Our target is a SUKH-4 immunity protein from an unclassified Streptomyces, possibly just one domain of it.

Target sequence: MNDIVRWRADRAGVVSDVPARRFLLDHGLPESTILFEADREPSEVFSTEIGDEILRIGSFDDDFDFFLDVGTGEVLFGTDRDPEPVFANTSLSAFVACVRWVDAEFPFYSSSDDTQVKWAAGQQAREVLRSVDLACIEAPEGFWTSFAHDVAIGDYYEGSS

Starting minibinder: MSEEKSYEDKLIEKKRKFKEKFYDKYLKEIKELAKKNKKEEIKELLKKYIEKYADEVYDDGVSKSGVINSLSIKKFFKKALKIIDKYK

Predicted starting complex, target first:
Amino acid sequence: MNDIVRWRADRAGVVSDVPARRFLLDHGLPESTILFEADREPSEVFSTEIGDEILRIGSFDDDFDFFLDVGTGEVLFGTDRDPEPVFANTSLSAFVACVRWVDAEFPFYSSSDDTQVKWAAGQQAREVLRSVDLACIEAPEGFWTSFAHDVAIGDYYEGSS
Amino acid sequence: MSEEKSYEDKLIEKKRKFKEKFYDKYLKEIKELAKKNKKEEIKELLKKYIEKYADEVYDDGVSKSGVINSLSIKKFFKKALKIIDKYK
């Protein structure tokens, strides 16, 4: 069962990017996946050091955050202590598609699978993520670039989470 | 016709080799220092890990500030902090 967290109109109103606001109202965010757990109560908007306005939409692994840039609709990754979070996706729809794909594919392999199996899984991840959102896999050390490299290295086996 | 590895493929291989050489080694050293309450040595070891990652993984010497925000480094720090907290 894939539960959804939709935003109320009064909360979505802080998101000036129209596609992102519509996505939050009409589609919502997945409640819980391998890589993303949606906040039930989104944060207030705050400013980064360079003046971007962002809010937290949920977490990865309890300790890391995903943010929405309310003006651009981009999704970012980091913590509230980072002076600048790193890029994840160009849009919420792309972000949700990526996290849902990972949730459907995980685990990518057994821990005992050989290096070539793990490598192939990482290459598949790179190709799928690229087809969803080219920018997410081209950003050096962006969230999805780092994730796909870790898939290829063998980090996402059965039992790893 | 032979196929040449892309820059990204070479980068992934360097990340794999780096993790094989240093990941468990550094965590083991951090654990031993944490048992001895050697906070300054732990800080230096964490800094050294970032420096080695930047130097060994990237050909052009990517800055340490650019590396510290990556998912891989954040996951390492989370693991290290869990170890440190056991001995508080």

Every structure and effect we discuss comes from computation, and none from experiment.

## Variant 1: Asp24 and Phe77

We begin with p.Asp24Pro/p.Phe77Leu, in binder helices 1 and 4, where neither residue holds a steady contact. Introduced into the starting design, our parent, they produce no net change in predicted binding. The replacements make no lasting contact either, which probably explains the tolerance. We keep the parent.

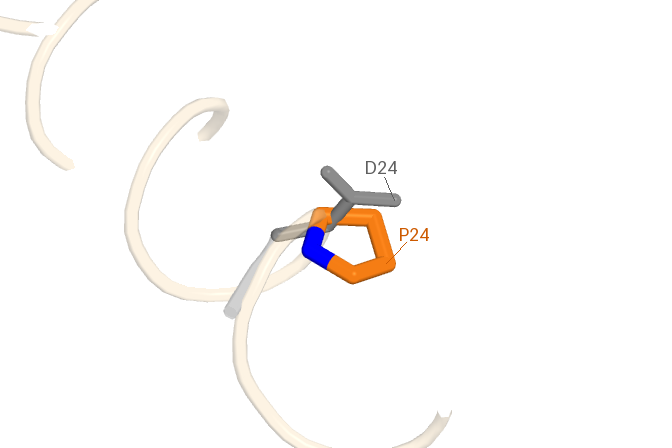
Here is p.Asp24Pro, with old side chains gray, new ones orange and target residues blue throughout, though none is close enough to appear here. In every panel, a dashed line is a polar contact in that particular model; the text counts only contacts that most of the models share.

## Variant 2: Along helix 1

Next is p.Glu8Asp/p.Ile12Lys/p.Lys19Leu. Binder Glu8 pairs with target Arg126 and hydrogen-bonds to His149, Ile12 rests against both and Trp119, and Lys19 pairs with target Asp155. The binding prediction: greatly weakened relative to the parent. No reliable pose emerges. Shortening the acid, charging a hydrophobic contact and removing a salt bridge could each contribute.

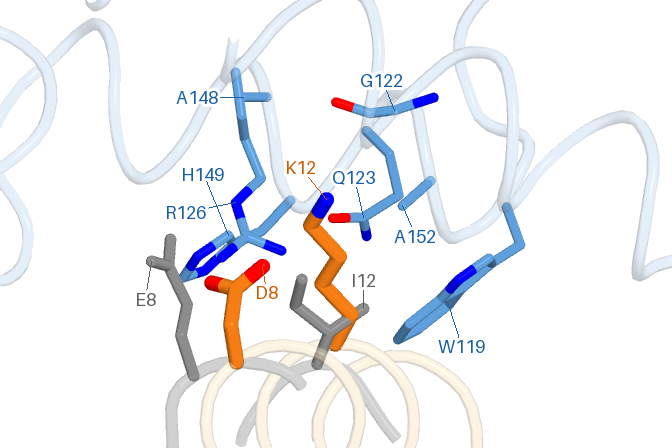
Mutations p.Ile12Lys/p.Glu8Asp are overlaid on the parent's pose, near target Trp119, Arg126 and His149.

## Variant 3: Tyr58 and Lys74

Now consider p.Tyr58Glu/p.Lys74Arg. The binder's loop residue Tyr58 hydrogen-bonds to target Glu141, while Lys74, in helix 4, lies across target Phe64 and Phe77 and pairs with Asp82. The binder bearing these is predicted to underperform the parent badly. Arg74 preserves the lysine's contacts, but Glu58 disengages, and binder Lys15 loses its bridge to Glu141. Placing an acid near that target acid is the likelier culprit.

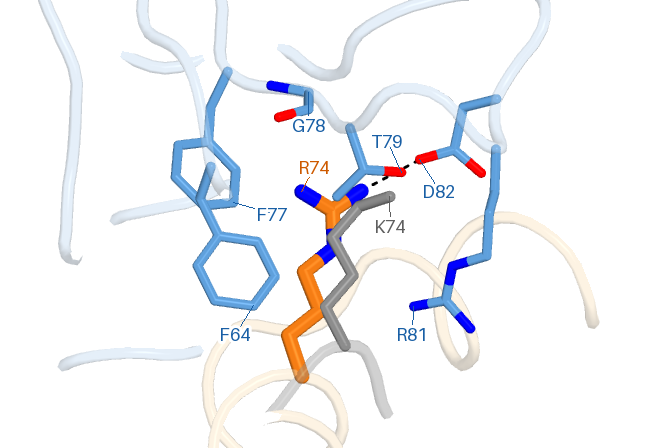
Mutation p.Lys74Arg is shown with target Phe64, Phe77, Thr79 and Asp82.

## Variant 4: Helices 2 and 4

Take p.Leu46Glu/p.Lys78Ala/p.Leu81Asp/p.Lys82Arg. Of these binder residues, only Lys78 engages the target, bridging Asp61 and Asp63 and touching Phe64. Introduced into the parent, the set produces a predicted gain in binding, and we carry it forward.

Binder Glu46 and Asp81 both pair with target Arg81. Binder Arg82 takes over the bridges to Asp61 and Asp63, while Ala78 still touches Phe64. Better charge matching plausibly explains the gain, though we cannot credit any single mutation.

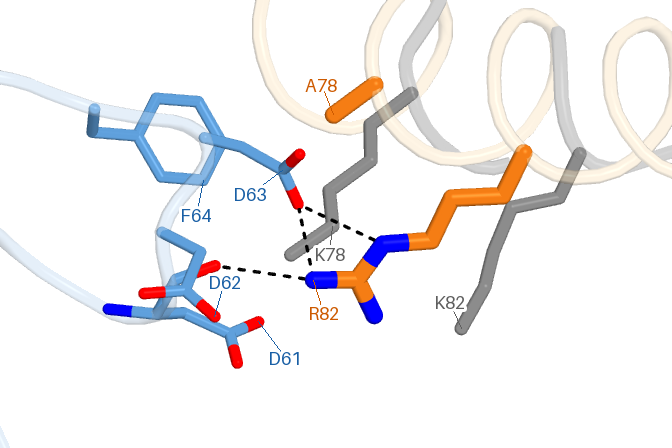
Mutations p.Lys78Ala/p.Lys82Arg appear beside target Asp61, Asp63 and Phe64.

## Variant 5: Glu8, Ser70 and Asp81

In p.Glu8Tyr/p.Ser70Tyr/p.Asp81Glu, binder Glu8 starts out paired with target Arg126, loop residue Ser70 grazes Glu141 and Ser146, and binder Asp81 pairs with target Arg81. Predicted binding comes out far weaker than the parent's, with no dependable pose. Tyrosine cannot reproduce Glu8's salt bridge, and its bulk at position 70 may crowd the interface.

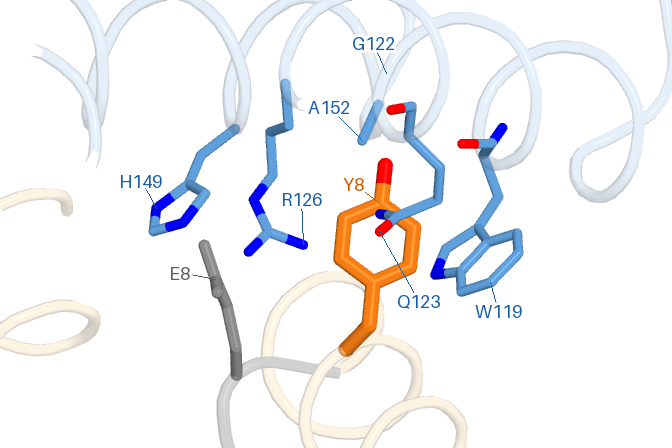
Mutation p.Glu8Tyr is overlaid on the parent's pose, near target Arg126 and His149.

## Variant 6: The start of helix 4

Next comes p.Leu71Lys/p.Ser72Ala/p.Lys75Ile. Binder Leu71 nestles among target Phe77, Phe143 and Phe147, Ser72 brushes Asp150, and Lys75 bridges Asp150 and Asp155 while hydrogen-bonding to Tyr156. This binder is predicted to fall far short of the parent, and its placement is uncertain. The chemistry looks reversed: a charge faces aromatic rings, and a hydrocarbon faces acids.

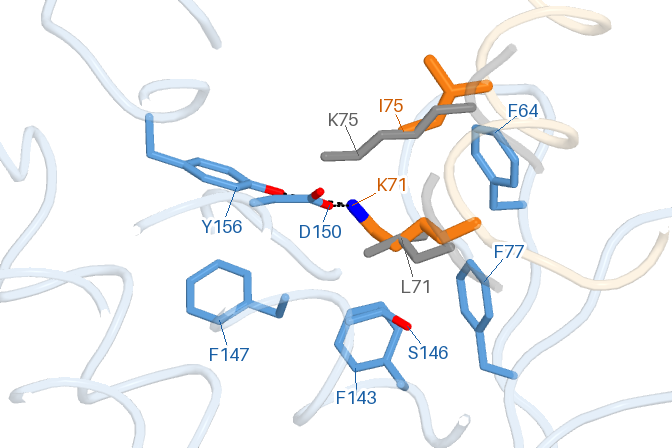
Mutations p.Leu71Lys/p.Lys75Ile are shown with target Phe77, Phe143, Phe147, Asp150 and Asp155.

## Variant 7: Arg16 and Lys19

With p.Arg16Lys/p.Lys19Glu we return to binder helix 1, where Arg16 leans on target Ile153 and Lys19 pairs with Asp155. In the parent, these mutations produce a large predicted loss in binding. No trustworthy pose remains. Repulsion between Glu19 and Asp155 is a reasonable suspect, although the shorter Lys16 may contribute.

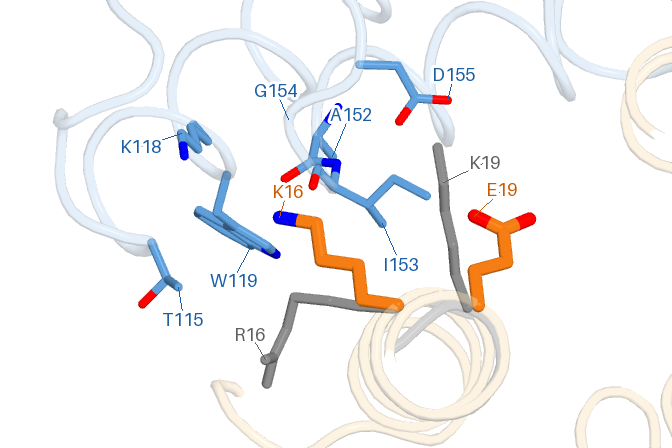
Mutations p.Arg16Lys/p.Lys19Glu are overlaid on the parent's pose, near target Ile153 and Asp155.

## Variant 8: Lys15, Ser70 and Lys75

Now try p.Lys15Arg/p.Ser70Gly/p.Lys75Trp. Binder Lys15 links target Glu141 and His149, Ser70 skims the surface, and Lys75 bridges Asp150 and Asp155. The prediction is sharply weakened binding relative to the parent, without a settled pose. Tryptophan brings bulk and no charge to an acidic site, and glycine may loosen the loop.

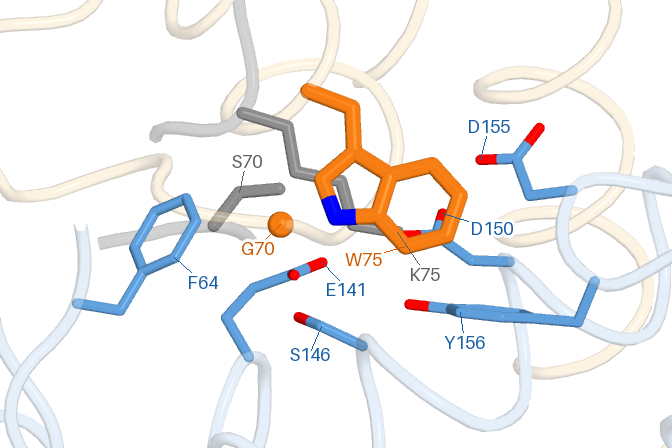
Mutations p.Lys75Trp/p.Ser70Gly are overlaid on the parent's pose, near target Glu141, Ser146, Asp150 and Asp155.

## Variant 9: Lys15, Lys74 and Phe77

Here we have p.Lys15Ser/p.Lys74Leu/p.Phe77Glu. The binder's lysines pair with target Glu141 and Asp82 respectively, and its Phe77 now rests against target Arg81. The variant is expected to perform far worse than the parent. It cannot be placed reliably, perhaps because neither serine nor leucine can supply those salt bridges.

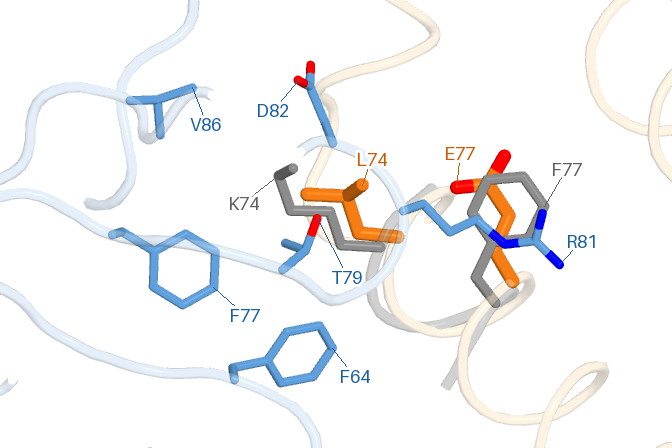
Mutations p.Lys74Leu/p.Phe77Glu appear with target Phe64, Phe77, Arg81 and Asp82.

## Variant 10: Phe22 and Ser72

Consider p.Phe22Tyr/p.Ser72Leu. Binder Phe22, in helix 1, has no lasting contact, and Ser72 only brushes target Asp150. Introduced into the parent, the pair produces a gain in modelled binding, so both stay. Leu72 reaches target Ile153, while Tyr22 remains unengaged. The added hydrophobic contact is the likely benefit, though it is not tested alone.

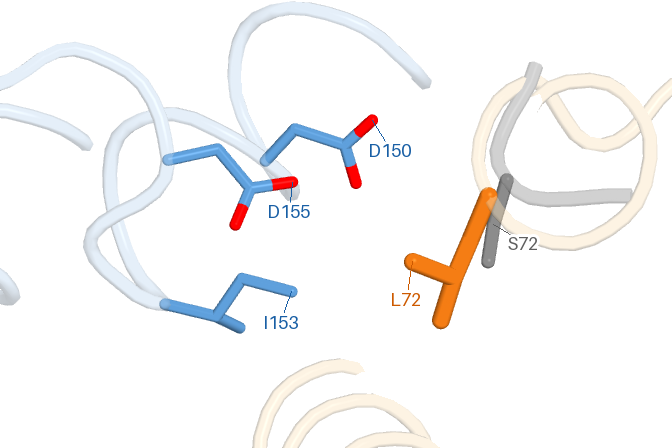
Mutation p.Ser72Leu is shown with target Asp150, Ile153 and Asp155.

## Variant 11: Helices 1, 2 and 3

Next is p.Leu11Val/p.Lys39Leu/p.Val67Ala. Binder Leu11 grazes target Glu141 and His149, and the other two have no steady partners. The binding prediction: improved relative to the parent, so this becomes our new parent. Val11 still only grazes the target, and nothing new forms. The contacts do not explain this gain.

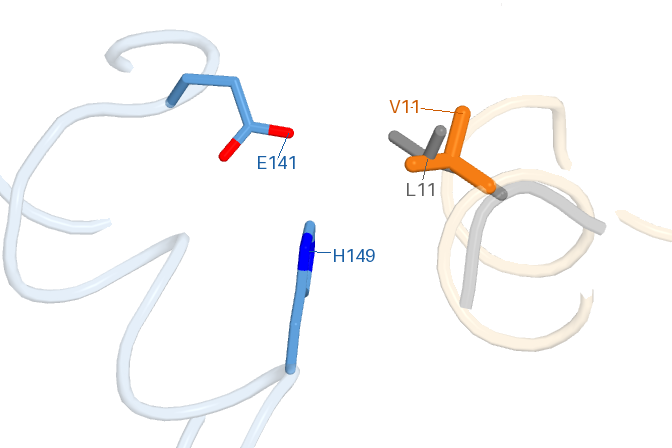
Mutation p.Leu11Val appears beside target Glu141 and His149.

## Variant 12: Lys10 and Gly66

In p.Lys10Tyr/p.Gly66Lys, binder Lys10 starts without a steady contact, and Gly66, in helix 3, just reaches target Glu141. This binder is predicted to perform like the parent, which we retain. Tyr10 finds no partner, and Lys66 merely skims Pro140 and Glu141. Apparently, being near an acid does not guarantee a salt bridge.

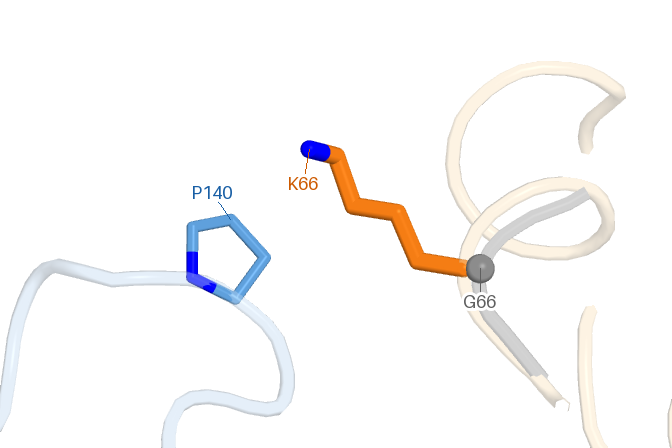
Mutation p.Gly66Lys is shown near target Pro140.

## Variant 13: Lys75 and Phe77

Take p.Lys75Tyr/p.Phe77Asp. Binder Lys75 engages target Asp150, Asp155, Tyr156 and Phe64, and binder Phe77 lies against target Arg81. Added to the parent, they produce a large loss in predicted binding. Asp77 gains a bridge to Arg81, but Tyr75 hardly reaches Asp155, and the pose moves. The new bridge seemingly cannot compensate for losing those of Lys75.

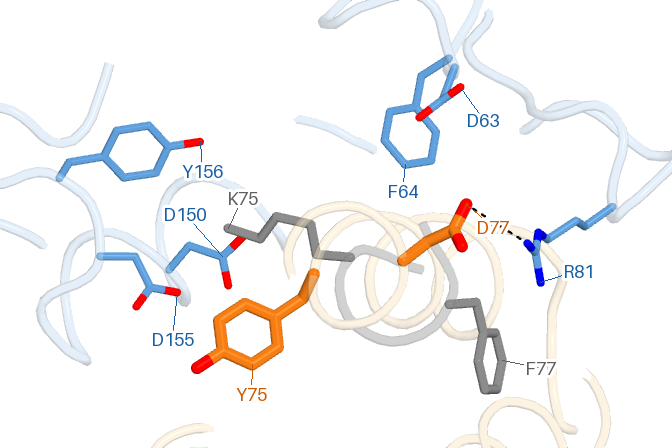
Mutations p.Lys75Tyr/p.Phe77Asp appear with target Arg81, Asp150, Asp155 and Tyr156.

## Variant 14: Arg16 and Leu71

Now p.Arg16Met/p.Leu71His. Binder Arg16 touches target Ile153, and Leu71 occupies the phenylalanine cluster, its backbone bonded to target Ser146. Computed binding is much weaker than the parent's. Met16 keeps the Ile153 contact. His71 hydrogen-bonds to Asp150 but loses target Phe77 and Ser146, and binder Leu72, Lys74 and Lys75 also shed contacts. A polar ring probably fits this hydrophobic site poorly.

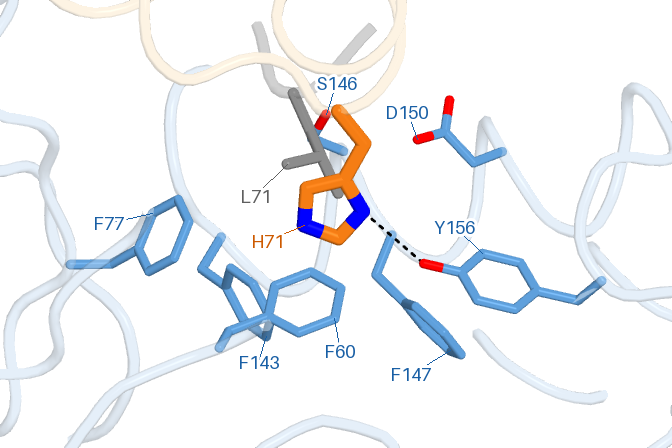
Mutation p.Leu71His is shown with target Phe77, Phe143, Phe147 and Asp150.

## Variant 15: Arg16 and Tyr58

Consider p.Arg16His/p.Tyr58Gln. Binder Arg16 rests on target Ile153, and Tyr58 lies against Glu141 and hydrogen-bonds to it. The binder bearing these is predicted to underperform the parent. His16 still touches Ile153, but binder Leu72 no longer does, and Gln58 disengages. As with Glu58, a shorter side chain seems unable to replace the tyrosine, though position 16 may share the blame.

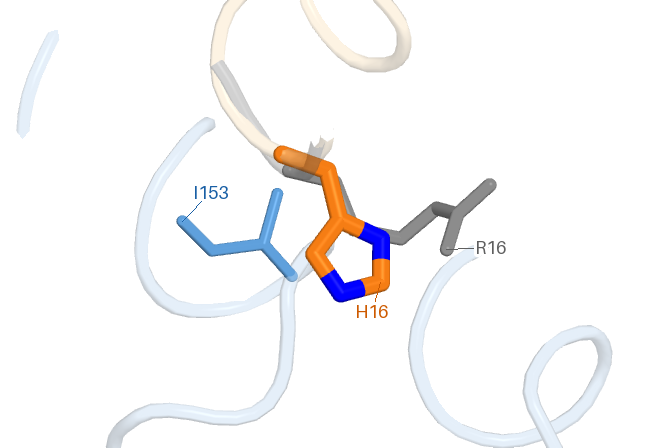
Mutation p.Arg16His appears beside target Ile153.

## What the target wants

The best design is variant 11, which combines its mutations with those of variants 4 and 10. It is predicted to bind far better than the start, with a confidently modelled interface.

Final sequence: MSEEKSYEDKVIEKKRKFKEKYYDKYLKEIKELAKKNKLEEIKELEKKYIEKYADEVYDDGVSKSGAINSLLIKKFFAKADRIIDKYK

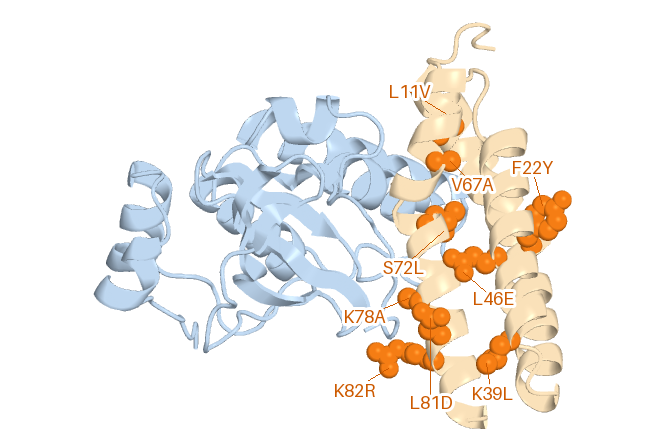
The final complex shows the target in pale blue, the binder in pale orange and the changed side chains as orange spheres.

The predictions favor hydrophobic contacts flanked by matched charges, although mutations always come in groups, so individual preferences are inferences. In binder helix 4, they favor leucine at 71 for the target's phenylalanines and at 72 for Ile153. Positive residues at 74, 75 and 82 meet target Asp82, Asp150/Asp155 and Asp61/Asp63 respectively. A small side chain suffices at 78 alongside binder Arg82, and acids at 46 and 81 complement target Arg81.

In helix 1, they favor Glu8 and Asp9 for target Arg126, Ile12 for Trp119 and His149, Arg16 against Ile153, and lysines at 15 and 19 for Glu141 and Asp155. Binder Tyr58 adds a hydrogen bond to Glu141.

They disfavor polar or charged residues at binder positions 12 and 71, acids at 19 or 58, and giving up the positive charge at 75, even for a large aromatic side chain.